# Changing a nanobody against a STAS-like protein

The target is a STAS-like domain-containing protein from Bacteroidota. The site spans helices and adjoining loops, mixing charged side chains, hydrophobic patches and exposed backbone.

Target sequence: MILNISTVINQSNAISHSDGLRLYDYVITNLKGKDFILSFGGINRVSTAFLNASIGKLFVDGYFSESFIDKTSTKEIILKKIESVISNAKNPDIYNQAVNDAQQFC

Starting nanobody: QVQLQESGGGLVQAGGSLTLSCAVSGLTFSDNDMGWFRQAPGKEREFVAAISSLLGSTYYTDSVKGRFTISRDNAKNTVFLQMNSLKPEDTAVYYCAAFVAVRNPSTLRLKYEAYWGQGTQVTVSS

Co-folded model of the target and the binder:
């Protein structure tokens, strides 16, 4: 399913940390065990505060991957901000540990 | 079925360059983070480089920063590792990896599963 972020936060500017937590809580509460893709369609602006509290936290907590973003509906400038936030959350040490730990070198 | 095939390995003198390629099939390549790992004799397989699926952000282990460049061509389903200024300590079998996010249906948490190639030998002589 496609989840429209603008619908979850009921607005087109994704700026506040608290709206980011609303998206986080919505995903954890309502989409457990479901296939979904996040869409920033209808979102005009995003802030780092919103992205860190939503996309960044979902990624760090193991609930999200960037392959679950609808790239066709999301403005390139927003994709660049998402990539920056995910890149920071990956941190080379954490990324190496997650990659090595999860993927079964035997 | 998923297949990864590395190529471009070989023998090279220290200070030389090699380009590794990895052709991927059986996946929607543009959706997957890709990476390179290496394993030297008697050592554990170690991370070398990764490139994201979203906009191609790159990640490197410290010992290769500034010398190695990972890139991808989504039209050709291929990932590359450009290795410059090679050192004898770079000698290893180099493995291509594709990282697939798989959702655990009971916890909602993602688990990354890696698909591996067979490896290609890189030998750097002094």

All structures and outcomes here are computed predictions, plausible but not checked by measurement. Residues are numbered sequentially along each chain.

Initially, the binder's CDR2 loop sits around target Glu83, while CDR3 reaches target Lys34 and Tyr63. Each candidate changes the reference, meaning the best binder so far.

## Arg109 to Lys, Glu113 to Val

Q: How does changing Arg109 to Lys and Glu113 to Val affect the starting binder?

A: It probably outperforms the reference by far, and both CDR3 changes are kept. Lys109 still rests on target Tyr63 but lacks arginine's hydrogen bond to the Asp61 backbone. Val113 grazes target Ala98, whereas glutamate had no steady partner. Binder Arg103 also gains a salt bridge to target Asp35. Shedding an unpaired charge may help, but neither change is tested alone.

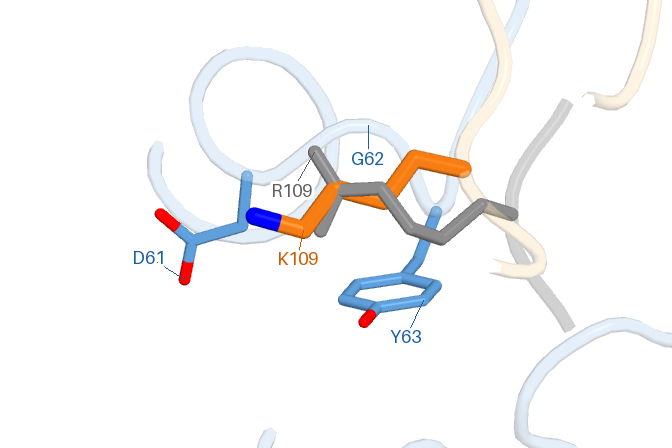
Arg109 to Lys, with the old side chain gray, the new one orange, and target Asp61, Gly62 and Tyr63 blue. The close-ups each come from a single predicted structure, whose polar contacts are dashed; the discussion ignores those that don't recur across predictions.

## Ser52 to Arg, Lys109 to Ser

Q: Does changing Ser52 to Arg and Lys109 to Ser gain or lose affinity?

A: Predicted affinity falls sharply, and the binder cannot be placed reliably. In CDR2, Ser52 hydrogen-bonds to target Glu83, where arginine may be too bulky despite its complementary charge. Ser109 may be too short to reach target Tyr63.

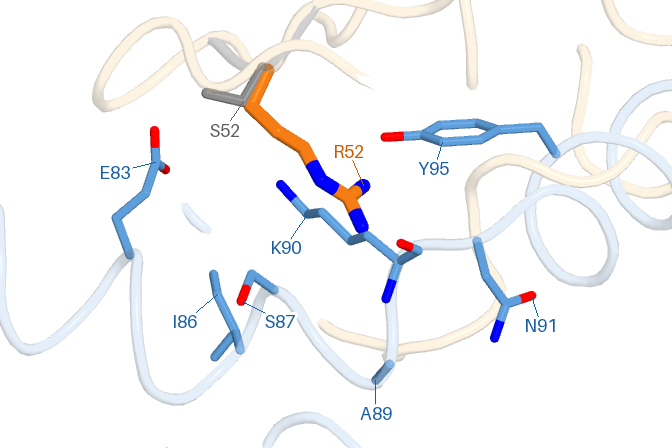
Ser52 to Arg, laid onto the reference pose near target Glu83, Ser87 and Lys90.

## Arg103 to Lys, Tyr112 to Phe

Q: How would Arg103 to Lys and Tyr112 to Phe change engagement with the target?

A: They weaken modelled engagement. In CDR3, Lys103 keeps the salt bridge to target Asp35 but loses the hydrogen bond to the Lys34 backbone. Phe112 still touches target Ile94 but has no hydroxyl for Glu66. Either lost bond could matter.

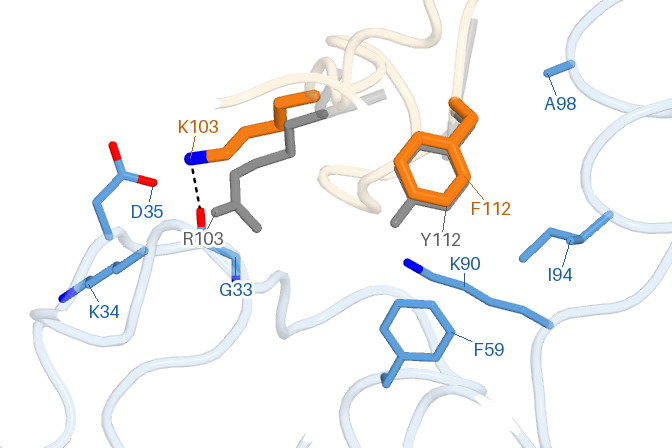
Arg103 to Lys and Tyr112 to Phe, with target Lys34, Asp35 and Ile94.

## Ser30 to Tyr, Leu54 to Thr

Q: Do Ser30 to Tyr and Leu54 to Thr affect binding?

A: They seem to: predicted binding weakens greatly. In CDR1, Tyr30 loses serine's backbone hydrogen bond to target Lys71. In CDR2, Thr54 bonds to target Glu66 but gives up leucine's packing against Lys71, Leu79 and Ile82, probably a poor exchange.

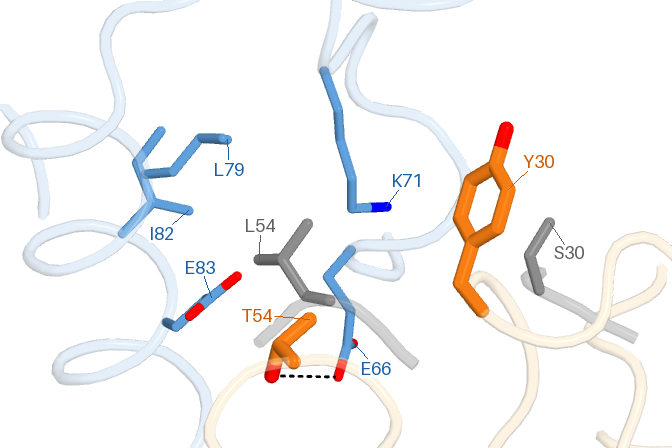
Ser30 to Tyr and Leu54 to Thr, with target Glu66, Lys71, Leu79 and Ile82.

## Asp33 to Met, Ser57 to His

Q: How does the candidate with Asp33 to Met and Ser57 to His compare?

A: It probably underperforms the reference. In CDR1, Met33 loses aspartate's salt bridge to target Lys90 and hydrogen bond to Tyr95. In CDR2, His57 touches target Glu83 without serine's hydrogen bonding. Both changes appear to sacrifice polar partnerships.

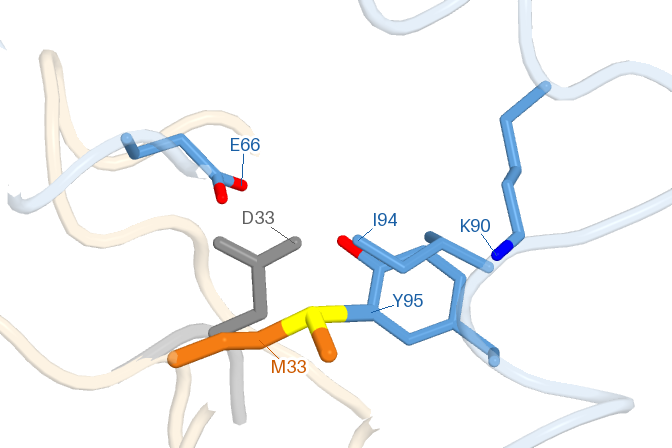
Asp33 to Met, with target Glu66, Lys90 and Tyr95.

## Ser53 to Ile, Phe99 to Met

Q: Does affinity rise or fall with Ser53 to Ile and Phe99 to Met?

A: It is predicted to fall steeply. In CDR2, Ile53 keeps the backbone bond to target Lys71 and adds packing against Glu66 and Ser67. In CDR3, Met99 touches target Tyr95 and Ala98, as phenylalanine does. These contacts do not explain the drop.

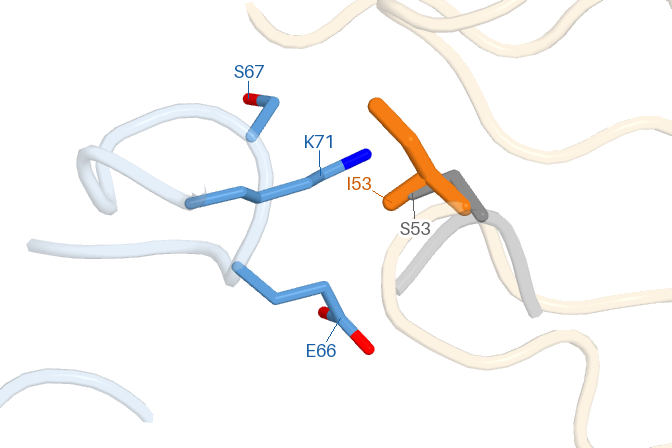
Ser53 to Ile, with target Glu66, Ser67 and Lys71.

## Asp33 to Ile, Arg103 to Gly

Q: What would Asp33 to Ile and Arg103 to Gly do to engagement?

A: They are expected to weaken it severely, and no dependable pose emerges. Neither new residue is charged, so the reference's salt bridges to target Lys90 and Asp35 cannot form, a plausible cause.

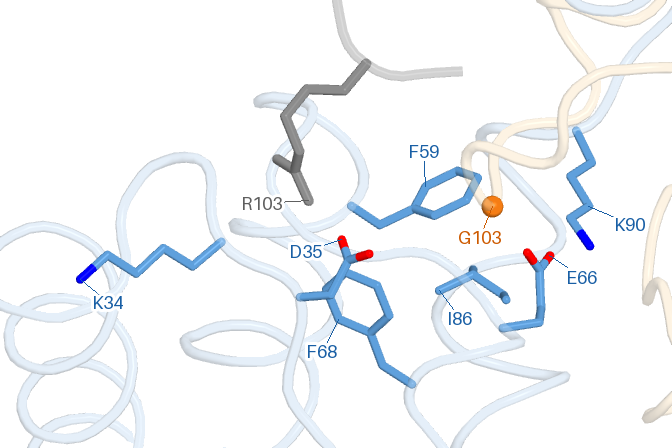
Arg103 to Gly, laid onto the reference pose near target Lys34 and Asp35.

## Val102 to Thr, Arg103 to Asp

Q: Do Val102 to Thr and Arg103 to Asp alter binding?

A: Apparently: computed binding is much weaker, with no trustworthy placement. In CDR3, Val102 has no steady contact to lose. Position 103 is the likelier cause, since aspartate could repel target Asp35, which arginine attracts.

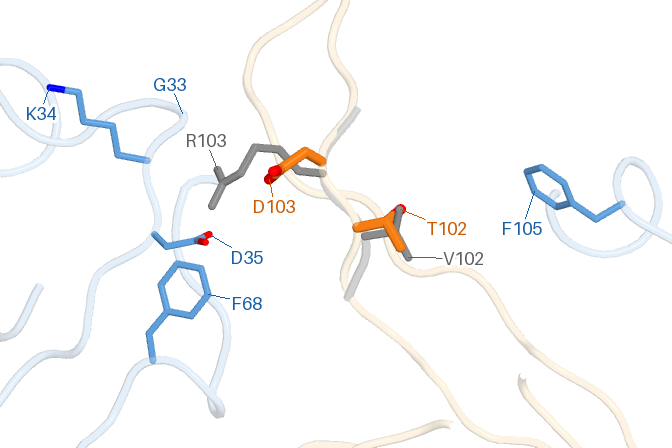
Val102 to Thr and Arg103 to Asp, with target Gly33, Lys34 and Asp35.

## Ser52 to Thr, Leu55 to Val

Q: How does the binder fare with Ser52 to Thr and Leu55 to Val?

A: It probably outperforms the reference, and both CDR2 changes carry forward. Thr52 keeps the hydrogen bond to target Glu83 and adds packing there. Val55 retains leucine's packing against target Leu79, Lys80 and Glu83, though CDR2 loses backbone hydrogen bonds. Compact branched side chains may fit better here, but the pair shares the credit.

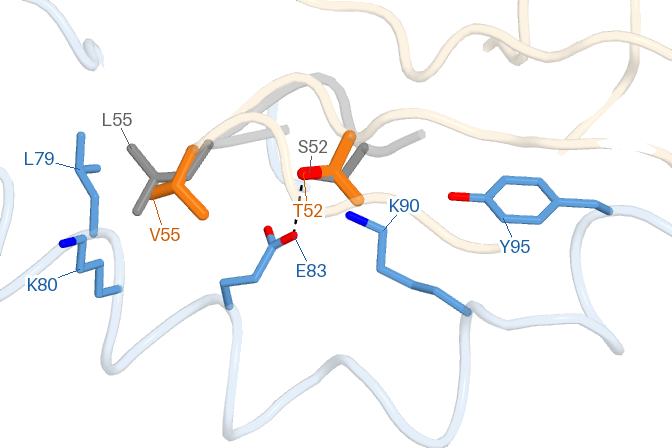
Ser52 to Thr and Leu55 to Val, with target Leu79, Lys80 and Glu83.

## Phe99 to Leu, Arg103 to Ile

Q: Is affinity gained or lost with Phe99 to Leu and Arg103 to Ile?

A: Much predicted affinity is lost. Leu99 keeps contact with target Tyr95 but not Ala98. Ile103 still lies against target Gly33 and Lys34, without arginine's hydrogen bonds or its bridge to Asp35, suggesting that packing alone is insufficient.

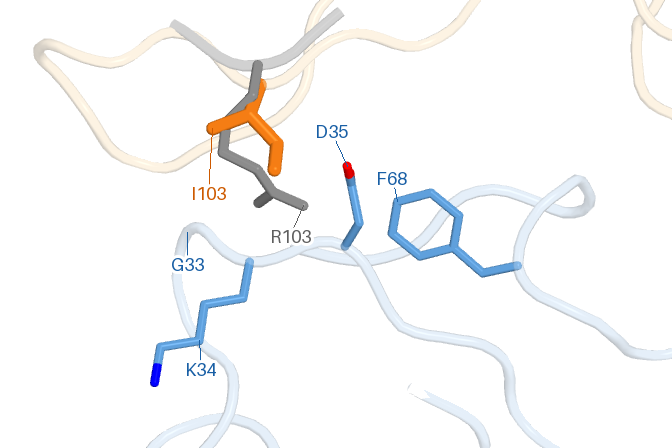
Arg103 to Ile, with target Gly33, Lys34 and Asp35.

## Tyr59 to Gln, Lys109 to Val

Q: How would Tyr59 to Gln and Lys109 to Val change engagement?

A: They greatly weaken modelled engagement, leaving the pose uncertain. In the reference, CDR2's Tyr59 rests on target Asn91, and binder Lys109 lies along target Gly62 and Tyr63. The smaller replacements may cover these surfaces poorly.

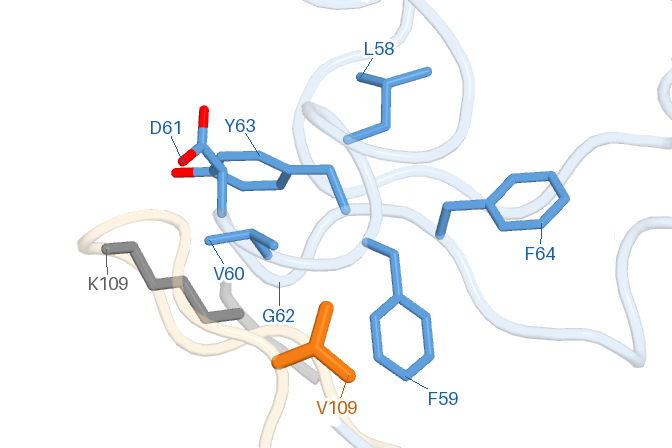
Lys109 to Val, laid onto the reference pose near target Gly62 and Tyr63.

## Tyr59 to Trp, Tyr112 to Asp

Q: Do Tyr59 to Trp and Tyr112 to Asp influence binding?

A: They seem to: predicted binding drops sharply, with no reliable pose. Trp59 may crowd target Asn91. Asp112 removes the ring that meets target Phe59 and Ile94, and may repel Glu66, tyrosine's hydrogen-bond partner.

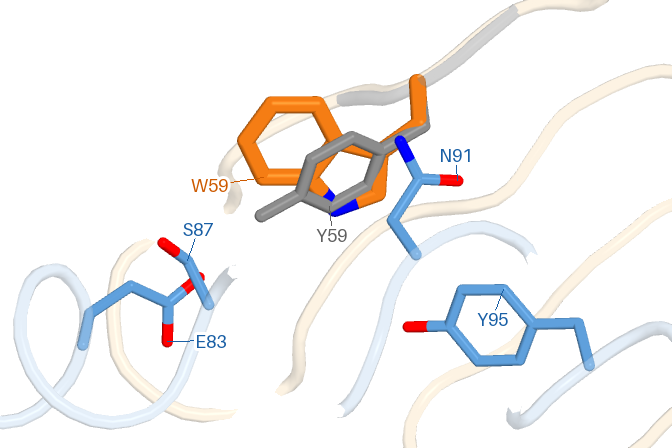
Tyr59 to Trp, laid onto the reference pose near target Ser87 and Asn91.

## Asp31 to Asn, Phe99 to Pro

Q: How do Asp31 to Asn and Phe99 to Pro affect this binder?

A: It probably falls far below the reference, and its placement is unresolved. In CDR1, Asp31 touches target Ser67, and asparagine is similar in size. Pro99 removes the aromatic ring beside target Tyr95 and Ala98 and may distort the base of CDR3.

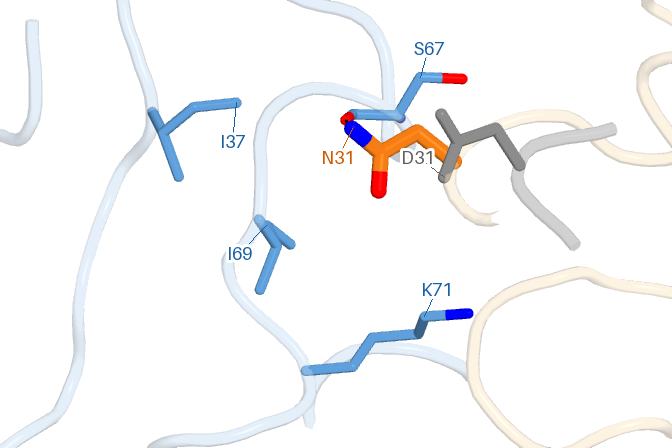
Asp31 to Asn, with target Ser67, Ile69 and Lys71.

## Tyr112 to Phe, Tyr115 to Gln

Q: Does the candidate with Tyr112 to Phe and Tyr115 to Gln gain or lose affinity?

A: It loses predicted affinity. Phe112 stays against target Ile94 but loses the Phe59 contact and Glu66 hydrogen bond. CDR3 position 115 has no lasting contact before or after. Both Phe112 candidates decline, which implicates the hydroxyl without isolating it.

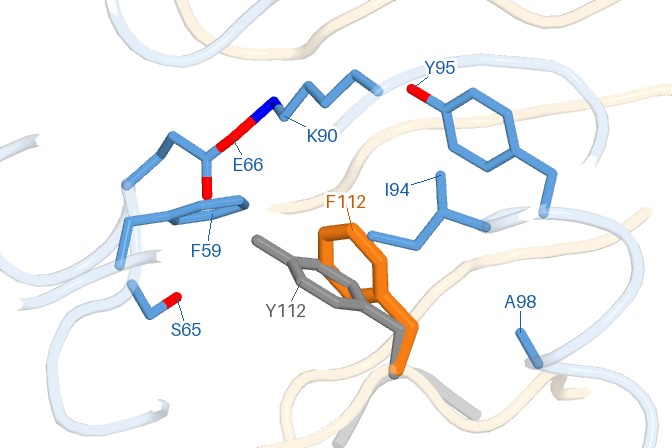
Tyr112 to Phe, with target Phe59, Glu66 and Ile94.

## Asp31 to Asn, Phe99 to Lys

Q: What would Asp31 to Asn and Phe99 to Lys do to engagement?

A: They strengthen modelled engagement, and both are kept. Asn31 still touches target Ser67, but the pose shifts. Lys99 leaves target Tyr95 and Ala98 for Phe105, joined by binder Phe37 and Ala97, while binder Asp33 loses target Lys90 and Tyr95. Lysine's hydrocarbon stem may suit the aromatic ring. The contrast with the Pro99 candidate shows that lysine beats proline here, but leaves Asn31's contribution unknown.

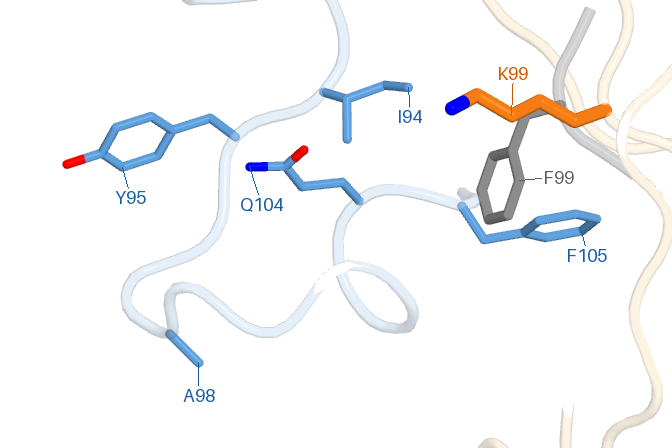
Phe99 to Lys, with target Tyr95, Ala98 and Phe105.

## Asn31 to Lys, Arg103 to Ser

Q: Do Asn31 to Lys and Arg103 to Ser affect binding?

A: They appear to: computed binding is far weaker, in a different pose. Lys31 trades target Ser67 for Thr72, Thr74 and Leu79. Ser103 only brushes target Asp35 and Phe68, and losing arginine's salt bridge and hydrogen bonds may unmoor CDR3.

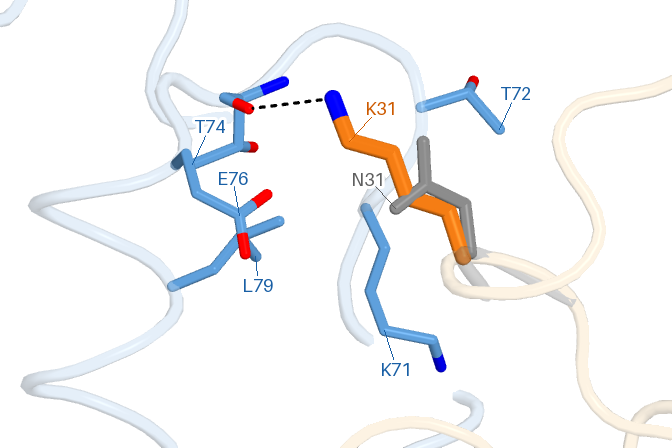
Asn31 to Lys, with the old binder laid onto the new pose near target Thr72, Thr74 and Leu79.

## Ser57 to Asn, Leu110 to Gly

Q: How does the candidate with Ser57 to Asn and Leu110 to Gly compare?

A: It probably underperforms the reference by a wide margin. Asn57 still hydrogen-bonds to target Glu83. In CDR3, Gly110 keeps the backbone bond to target Gly62 but loses leucine's packing against Tyr63, Phe64 and Phe68, probably the greater cost. The pose also shifts, and contacts with target Phe105 are lost.

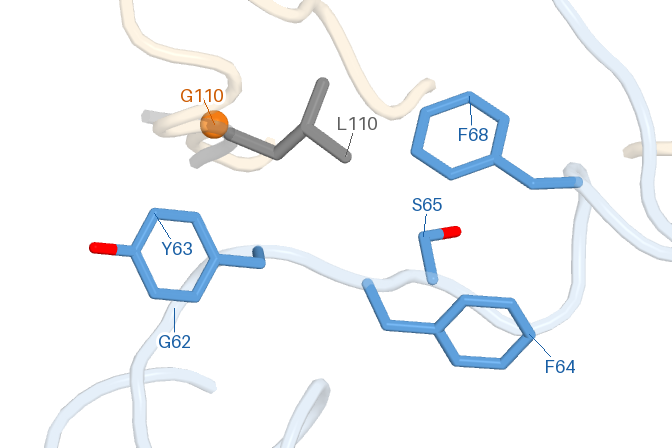
Leu110 to Gly, with target Tyr63, Phe64 and Phe68.

## Lys109 to Arg, Leu110 to Ile

Q: Does affinity rise or fall with Lys109 to Arg and Leu110 to Ile?

A: It is predicted to fall sharply. Arg109 trades packing against target Asp61 and Gly62 for a hydrogen bond to the Asp61 backbone, and Ile110 keeps leucine's partners, so local contacts explain little. The cause may be a shifted pose, in which binder Arg103 bonds to the backbone of target Phe36 instead of Gly33 and Lys34.

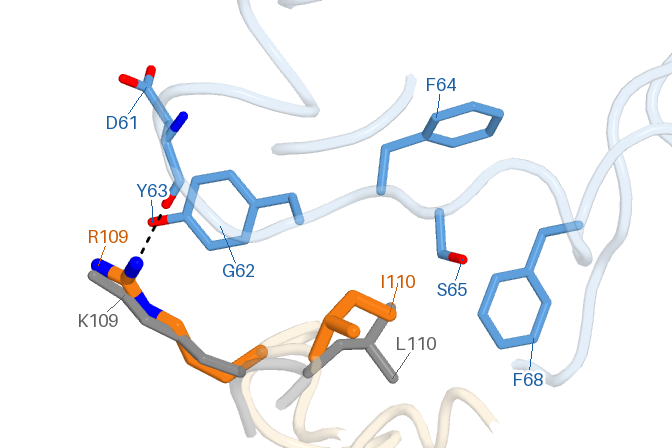
Lys109 to Arg and Leu110 to Ile, with target Asp61, Tyr63, Phe64 and Phe68.

## The resulting design

The best design is predicted to far outperform the start. It carries Asp31 to Asn, Ser52 to Thr, Leu55 to Val, Phe99 to Lys, Arg109 to Lys and Glu113 to Val.

Final sequence: QVQLQESGGGLVQAGGSLTLSCAVSGLTFSNNDMGWFRQAPGKEREFVAAITSLVGSTYYTDSVKGRFTISRDNAKNTVFLQMNSLKPEDTAVYYCAAKVAVRNPSTLKLKYVAYWGQGTQVTVSS

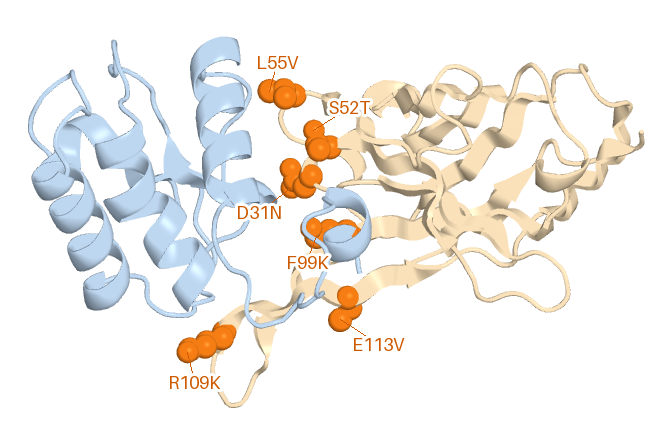
The final complex, with the target pale blue, the binder pale orange and changed side chains as orange spheres.

## What this target wants from a binder

In CDR3, the predictions favor Arg103, whose guanidinium can pair with target Asp35 while bonding to the Gly33 and Lys34 backbone. They favor Leu110 against the target's aromatic Tyr63, Phe64 and Phe68, with Lys109's long chain alongside. Binder Tyr112 supplies a ring for target Phe59 and Ile94 and a hydroxyl for Glu66. Binder Lys99, Ala97 and framework Phe37 gather around target Phe105.

In CDR2, they favor small hydroxyl side chains at 52 and 57 for target Glu83, and aliphatic ones at 54 and 55 for the surface around target Leu79 and Ile82.

They disfavor replacing Arg103, adding bulk at 52, making 54 polar, stripping the hydroxyl from 112, and shrinking or reshaping Leu110. Because every candidate pairs its changes, these preferences for single positions remain inferences.